# Nanobody substitutions against a Streptomyces carboxymuconolactone decarboxylase-like protein

The target is a carboxymuconolactone decarboxylase-like domain-containing protein from Streptomyces.

Target sequence: MAQDKQNDGPRQQFGDLAPALAGYSEDVLFGQVWENPDLSPRERSLVTVASLITGGSTEQLAFHLGRARENGVSDKELIETITHLAFYAGWPKAMSALTVARTVLTGS

Starting nanobody, numbered sequentially along the chain: EVQLVESGGGLVQAGESLRLSCAASGSLSKYNSLGWYRQPPGKQREGVAAIASTGITLYAESVKGRFAISKANAKNTVYLQMNSLRPEDTAVYYCKVREGYPEYWGQGTQVTVSS

Folding the sequences together gives this model.
């Protein structure tokens, strides 16, 4: 079924374990919050990336760096975002983010 | 795989109305969101209106009160009613749907509003 065959999303990834969280992720987070034009998809990606870097949530950062590129954020802008956040979120979190960004920018 | 076909664009004068249609190749009920985006000449694509799967409609501030998004599930079609059109509304309008993480886009229909 992939979505048929290439579907991918919270329900497919973890809906068997956490169906409510998967439903909220698909229907509310991605289906409603991300669709509100008060912030553009580009702006939302920058905010989301900044939050993940600041919180140290590197497991989700790779996905959102990729989404940021899809939403029009350049690789140069992503590196500048990490550089900027070294001064606000701290050097170790910026370094962790750079490790993830290297993988996304060279492996995608 | 999803196919989306927009129609209803054209050349109109300021103050006039147009209704855009987006025919989907499958049921609308499987999508987490349905929406319209536009790309003005020389600018980046921007969101115009969306229907969330929760039933909530969302609009860009610049179109509130003038545009209305709706859908007809029996026809697998999403609509954008555009009233009181302004030259600033000139753009290619795209239909978009989301199913999980993937997004699917139509090829677009041109709307040109002359003064």
């Amino acid at each position: 079924m992939a979505q048929d065959k290439q579907n991918d999303g919270p329900r497919q990834q973890f809906g068997d374990l956490a169906p409510a969280l998967a439903g909220y992720s698909e229907d509310v987070l991605f289906g409603q919050v991300w669709e509100n034009p008060d912030l553009s998809p580009r702006e939302r990606s920058l905010v989301t990336v900044a939050s993940l870097i600041t919180g140290g949530s590197t497991e989700q950062l790779a996905f959102h760096l990729g989404r940021a590129r899809e939403n029009g954020v350049s690789d140069k802008e992503l590196i500048e975002t990490i550089t900027h956040l070294a001064f606000y979120a701290g050097w170790p979190k910026a370094m962790s983010a750079l490790t993830v960004a290297r993988t996304v920018l060279t492996g995608s | 795989e999803v196919q989306l076909v927009e129609s209803g664009g054209g050349l109109v004068q300021a103050g006039e109305s147009l209704r855009l249609s987006c025919a989907a190749s499958g049921s609308l009920s499987k999508y987490n969101s349905l929406g319209w985006y536009r790309q003005p000449p020389g600018k980046q694509r921007e969101g115009v209106a969306a229907i969330a799967s929760t039933g909530i409609t969302l609009y860009a501030e610049s179109v509130k009160g003038r545009f209305a998004i709706s859908k007809a599930n029996a026809k697998n079609t999403v609509y954008l009613q555009m009233n009181s059109l302004r030259p600033e509304d000139t753009a290619v309008y795209y239909c978009k749907v989301r199913e999980g993480y993937p997004e699917y886009w139509g090829q677009g229909t041109q709307v040109t509003v002359s003064s």

All complexes described here are computer models, so every binding outcome is a prediction rather than a measurement.

Round 1. I56S+G100T is predicted to diminish binding sharply relative to the starting design. Binder I56, in CDR2, originally rests against target Q32, while G100, in CDR3, grazes target D8, G9 and E26. The variant cannot be placed reliably on the target. Serine gives up a nonpolar surface and threonine restricts a flexible backbone, and either could be responsible.

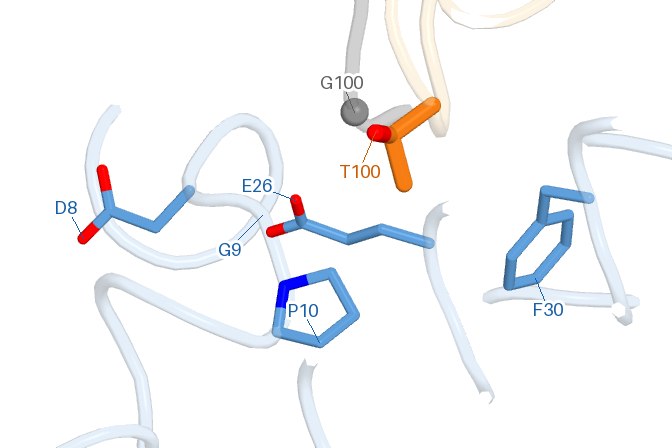
G100T near target D8, G9, E26 and F30, with the old side chain gray, the new one orange and target residues blue. These views use one predicted model apiece and draw its polar contacts as dashes; the text follows the consensus of the predictions, so the two can differ.

Round 2. S33D+L58K also greatly diminishes predicted binding. Binder S33, in CDR1, lies against target G31 and hydrogen-bonds to E35, and L58, in CDR2, covers target Q32, E35 and N36. No dependable complex emerges. Aspartate may repel the target's E35, and lysine may be a poor substitute for leucine's compact hydrocarbon.

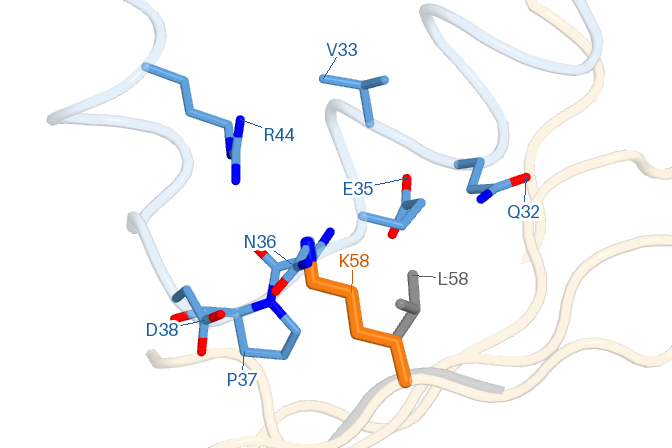
L58K, overlaid on the earlier pose, near target Q32, E35 and N36.

Round 3. With L58G+Y59D, predicted binding falls steeply. Glycine leaves CDR2 only brushing target N36 and P37, and D59, like the tyrosine before it, is marginal to the interface. Hydrogen bonds from binder S33 to target E35 and from binder S53 to target D27 disappear, as does the contact of framework A60 with target P37. The leucine may help seat its neighbors, although its effect is not isolated.

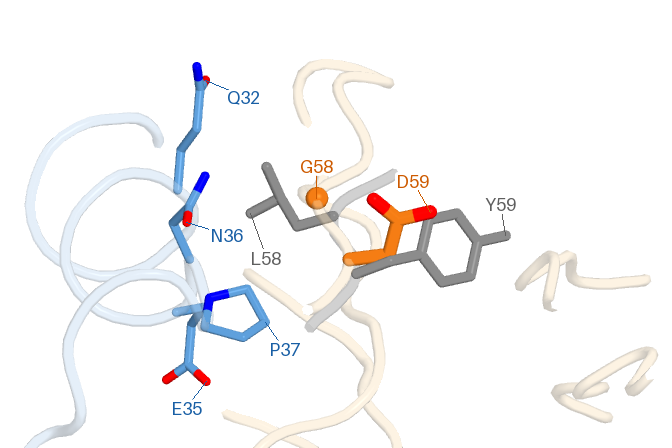
L58G+Y59D beside target Q32, E35, N36 and P37.

Round 4. E99K leaves predicted binding essentially unchanged. Both side chains at this CDR3 position merely skim target D8, which probably explains why reversing the charge matters so little.

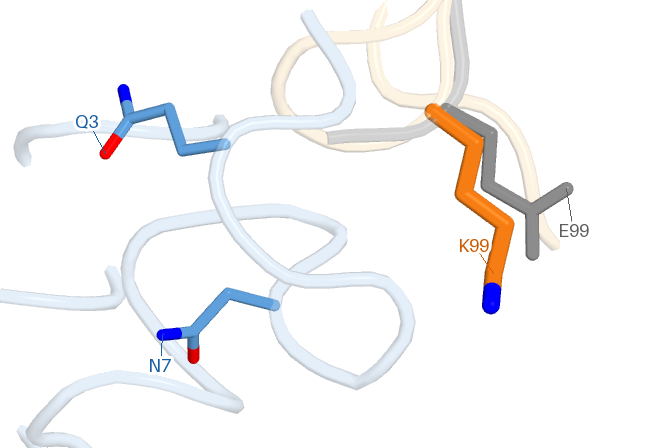
E99K with target Q3 and N7.

Round 5. E99Y likewise makes no appreciable difference to predicted binding. The ring reaches Q6 and N7 in the target's N-terminal loop, and binder N32 gains a hydrogen bond to target E26. Contact with a possibly mobile loop may be worth little. The starting design remains the best design so far.

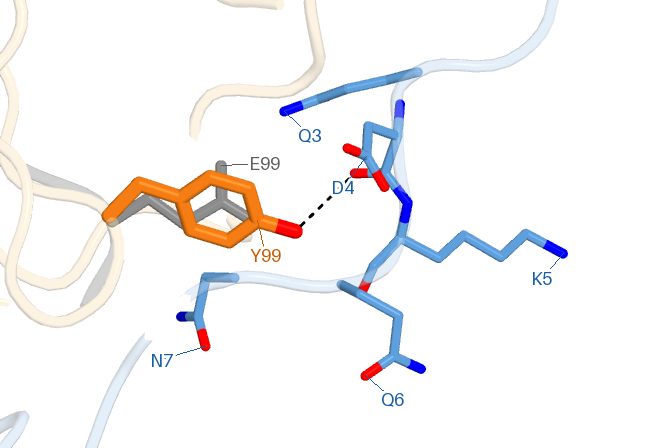
E99Y alongside target Q6 and N7.

Round 6. I56V+G100F+P102D is predicted to boost binding, and all three substitutions carry forward. Where glycine offered almost nothing, F100 lays a ring across target G9, P10, E26 and F30. V56 still meets target Q32, and D102 stays peripheral, near target R67. Binder N32 trades its hydrogen bond to target D27 for one to the E26 backbone and now touches F30, while binder S33 loses its bond to target E35. Burial of the new ring is the likeliest benefit, though the substitutions are not separated.

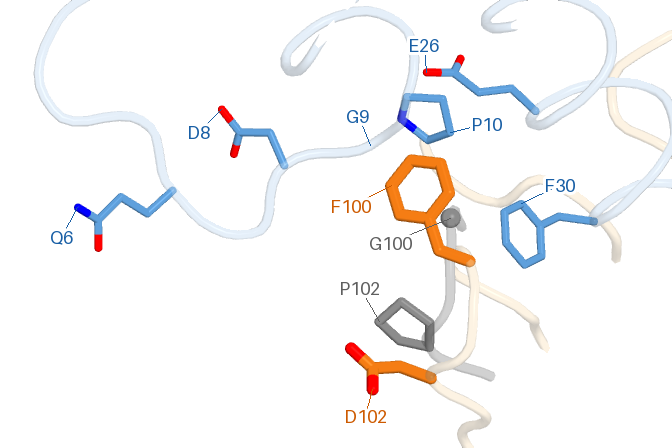
G100F+P102D with target G9, P10, E26 and F30.

Round 7. Y101E is predicted to bind about as well as the best design so far, and is not retained. In that design, CDR3 residue Y101 lies against target F30, W34, F63 and H64, and its backbone hydrogen-bonds to target R67. Glutamate keeps F30, F63 and the backbone bond. Its charge near R67 may offset the lost ring contacts.

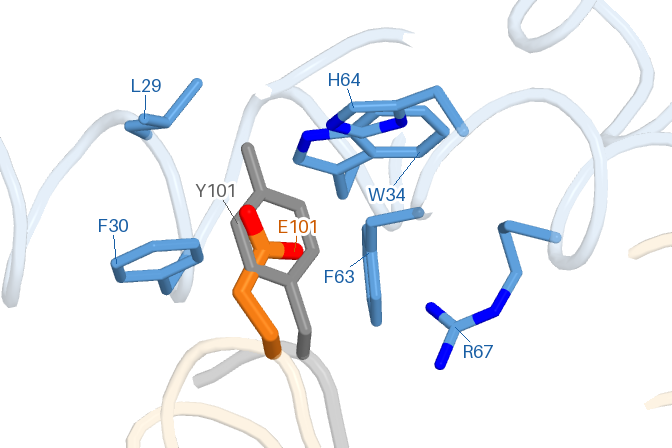
Y101E among target F30, W34, F63, H64 and R67.

Round 8. S33A+Y101W boosts predicted binding and becomes the best design so far. W101 preserves the tyrosine's contacts and also presses against target R67, although binder R98 loses touch with target W34. The broader indole plausibly suits this aromatic patch. A33 still fits against target G31 and E35, shedding a hydroxyl that no longer bonds to E35, so either substitution could contribute.

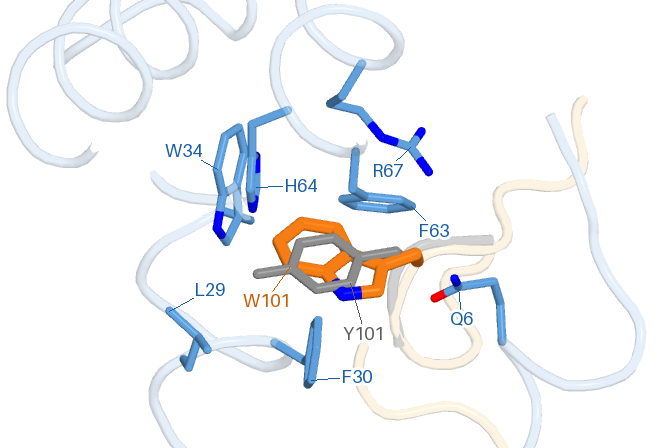
Y101W with target F30, W34, F63, H64 and R67.

Round 9. For R98F+W101L, the prediction is greatly diminished binding. Binder R98, in CDR3, normally lies on target F30 and forms a salt bridge with E35. Phenylalanine cannot supply that charge, and leucine offers the aromatic patch less surface than tryptophan. These explanations are tentative because the variant finds no credible placement.

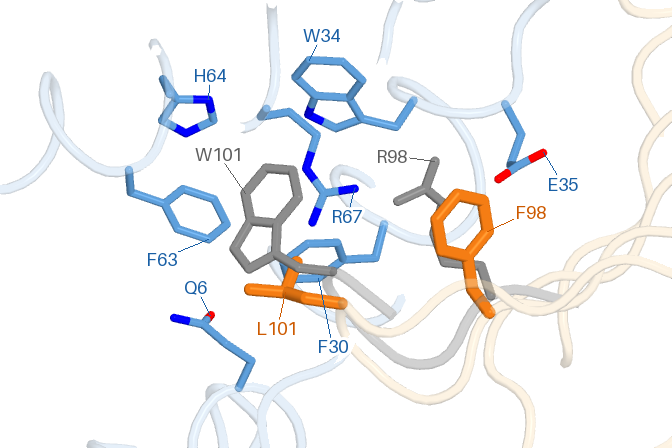
R98F+W101L, overlaid on the earlier pose, near target F30, W34, E35 and R67.

Round 10. L58K+F100V is predicted to diminish binding severely. K58 retains only target N36, abandoning Q32 and E35. V100 reaches target E26 and F30 but not D8, G9 or P10. New hydrogen bonds from binder N32 and T54 to target D27 and Q32, respectively, apparently cannot repay the lost coverage.

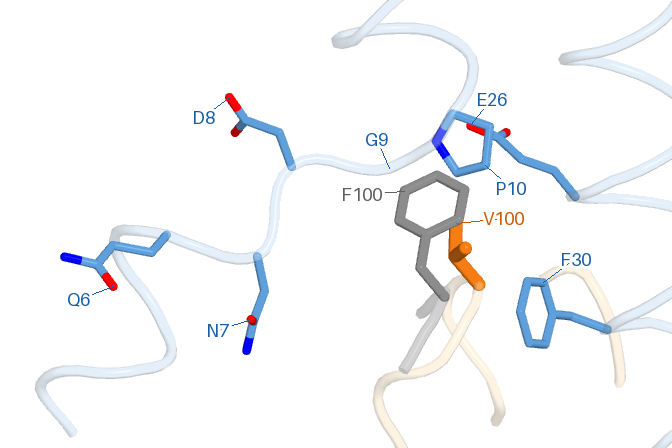
F100V near target G9, P10, E26 and F30.

Round 11. A52S is predicted to boost binding and joins the best design so far. Alanine and serine at this CDR2 position both sit against target G31, and no new hydrogen bond appears. The contacts do not explain the gain.

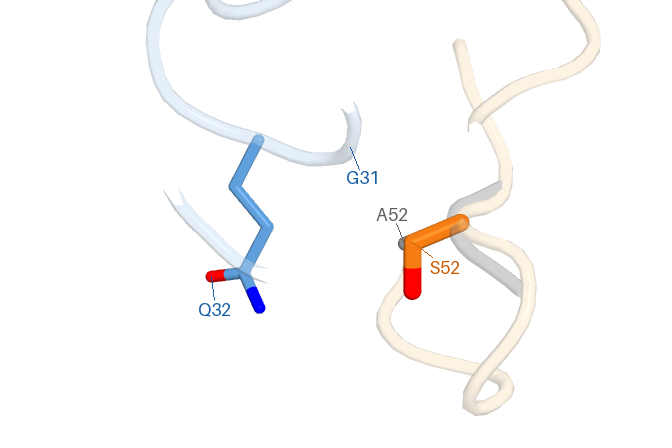
A52S next to target G31 and Q32.

Round 12. N32S+L58F+D102G brings a large drop in predicted binding, with no trustworthy complex. Serine may be too short to reproduce binder N32's bond to the target E26 backbone and its contact with F30. Phenylalanine may crowd target Q32, E35 and N36, where leucine fits. Binder D102 only grazes the target's N-terminal loop, though glycine there could loosen CDR3.

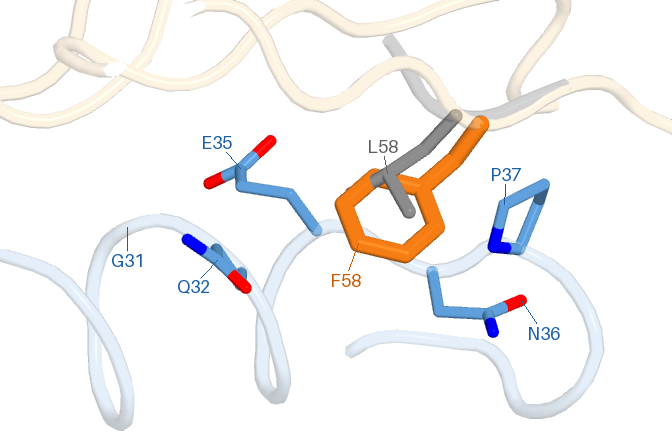
L58F beside target Q32, E35 and N36.

Round 13. A33G+S52K+K96L is expected to diminish binding drastically. No reliable pose is found, and each substitution offers a possible cause. Glycine removes the methyl facing target G31 and E35, lysine puts a long chain where serine closely approaches target G31, and leucine eliminates the salt bridge from CDR3 residue K96 to target E35.

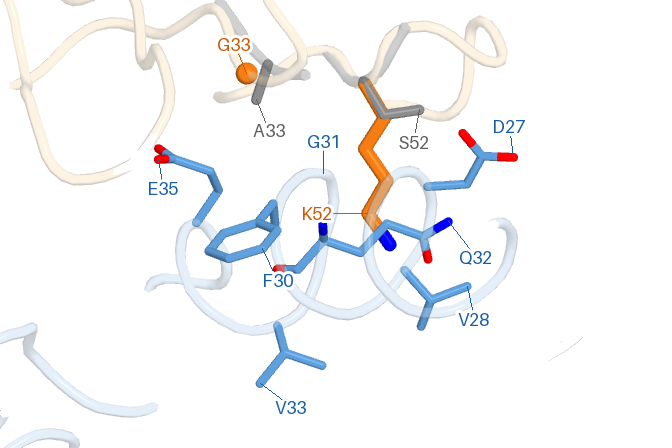
A33G+S52K, overlaid on the earlier pose, near target G31, Q32 and E35.

Round 14. S53H+F100M+W101M diminishes predicted binding, though less severely. In CDR2, H53 makes no lasting contact where serine brushed target D27. M101 keeps the tryptophan's partners, while M100 holds target G9, P10 and F30 but loses N7 and E26. Binder R98 also moves near the like-charged target R67. Flexible methionines may fill these sites less effectively than rigid rings.

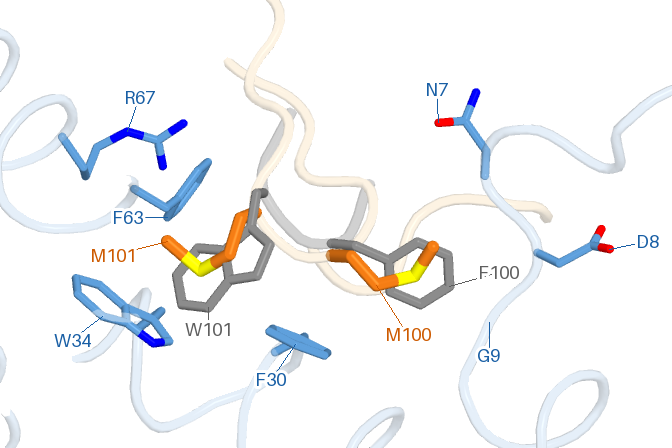
F100M+W101M with target G9, F30, W34, F63 and R67.

Round 15. Predicted binding is far weaker with A33L+L58Y+W101D, which yields no convincing complex. Larger side chains replace binder A33 and L58 along the target helix bearing G31, Q32 and E35, while a short acid replaces the indole on the aromatic patch. Since glutamate was tolerated at binder position 101, charge alone is an unlikely explanation.

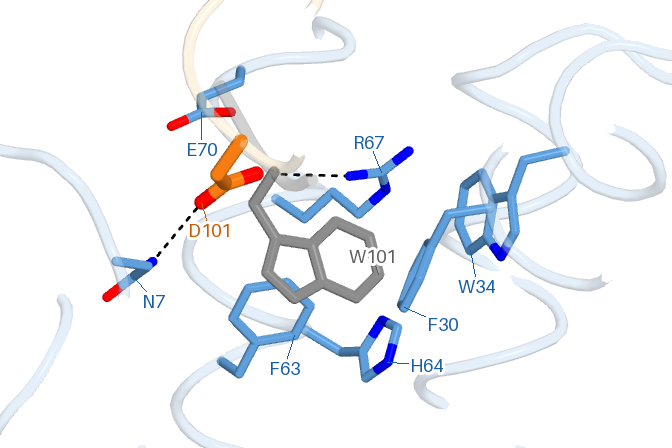
W101D among target F30, W34, F63, H64 and R67.

Round 16. N32L+R98H is predicted to diminish binding substantially. L32 touches target E26 but loses the backbone hydrogen bond and the F30 contact. H98 stays on target F30 without bridging to E35, and framework Y37 also loses its hydrogen bond to E35. A new bond from binder W101 to the target D8 backbone seems insufficient to replace these polar anchors.

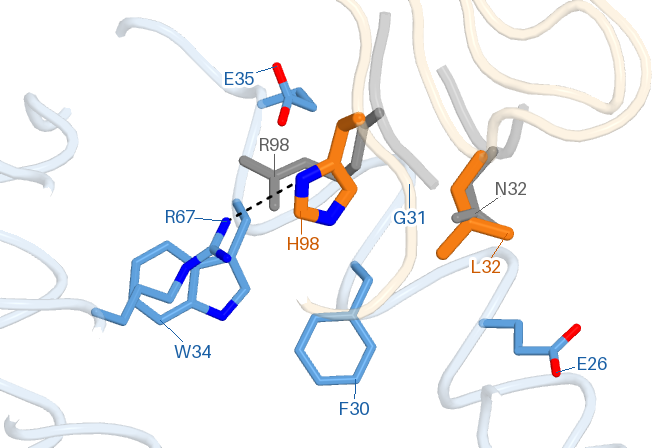
N32L+R98H near target E26, F30 and E35.

Round 17. A33L alone greatly diminishes predicted binding and leaves the nanobody without a dependable pose. Alanine fits closely against target G31 and E35, so leucine probably holds CDR1 away from the helix. This substitution could by itself account for the result of round 15.

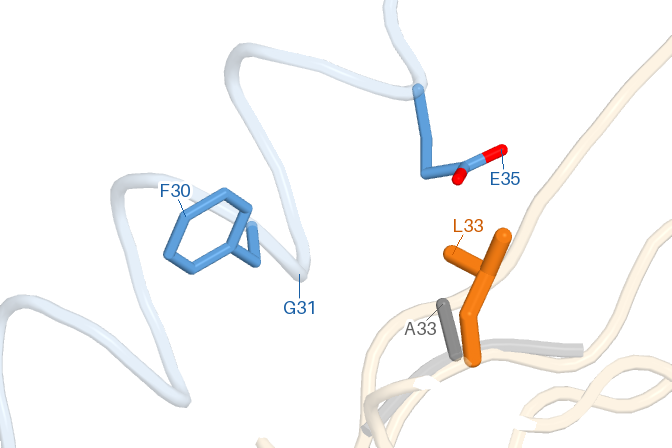
A33L facing target F30, G31 and E35.

The best design overall comes from round 11 and carries S33A+A52S+I56V+G100F+Y101W+P102D. It is predicted to bind far better than the starting nanobody, with a confidently modeled interface.

Final design: EVQLVESGGGLVQAGESLRLSCAASGSLSKYNALGWYRQPPGKQREGVAAISSTGVTLYAESVKGRFAISKANAKNTVYLQMNSLRPEDTAVYYCKVREFWDEYWGQGTQVTVSS

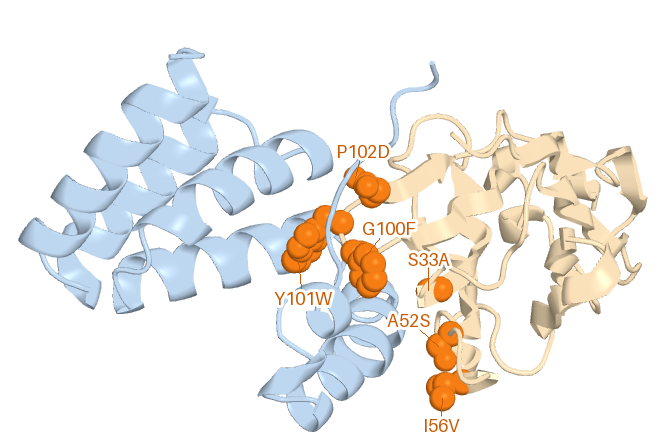
The final complex, with the target pale blue, the binder pale orange and side chains that differ from the start as orange spheres.

The predictions favor a binder that fits closely along the target helix from E26 to E35 and sets CDR3 rings on either side of target F30. Phenylalanine at binder position 100 covers target G9, P10 and E26, while tryptophan at 101 meets target W34, F63, H64 and R67. Position 101 is not strictly aromatic, since glutamate matches tyrosine there. Target E35 is the polar anchor, best served by keeping the positive charges of binder K96 and R98 and the hydroxyl of Y37. Binder N32 supplies a hydrogen bond to the target E26 backbone.

Opposite target G31, the models prefer small side chains: alanine at binder position 33 and serine at 52. Medium-sized aliphatic residues, binder V56 and L58, suit the stretch from target Q32 to N36. Extra contact with the target's N-terminal loop from binder position 99 brings no evident benefit.

The clearest thing to avoid is bulk at binder position 33. Replacing binder L58, shrinking F100 or removing the salt bridges to target E35 also accompanies weaker predicted binding, although each is seen only in combination with other substitutions.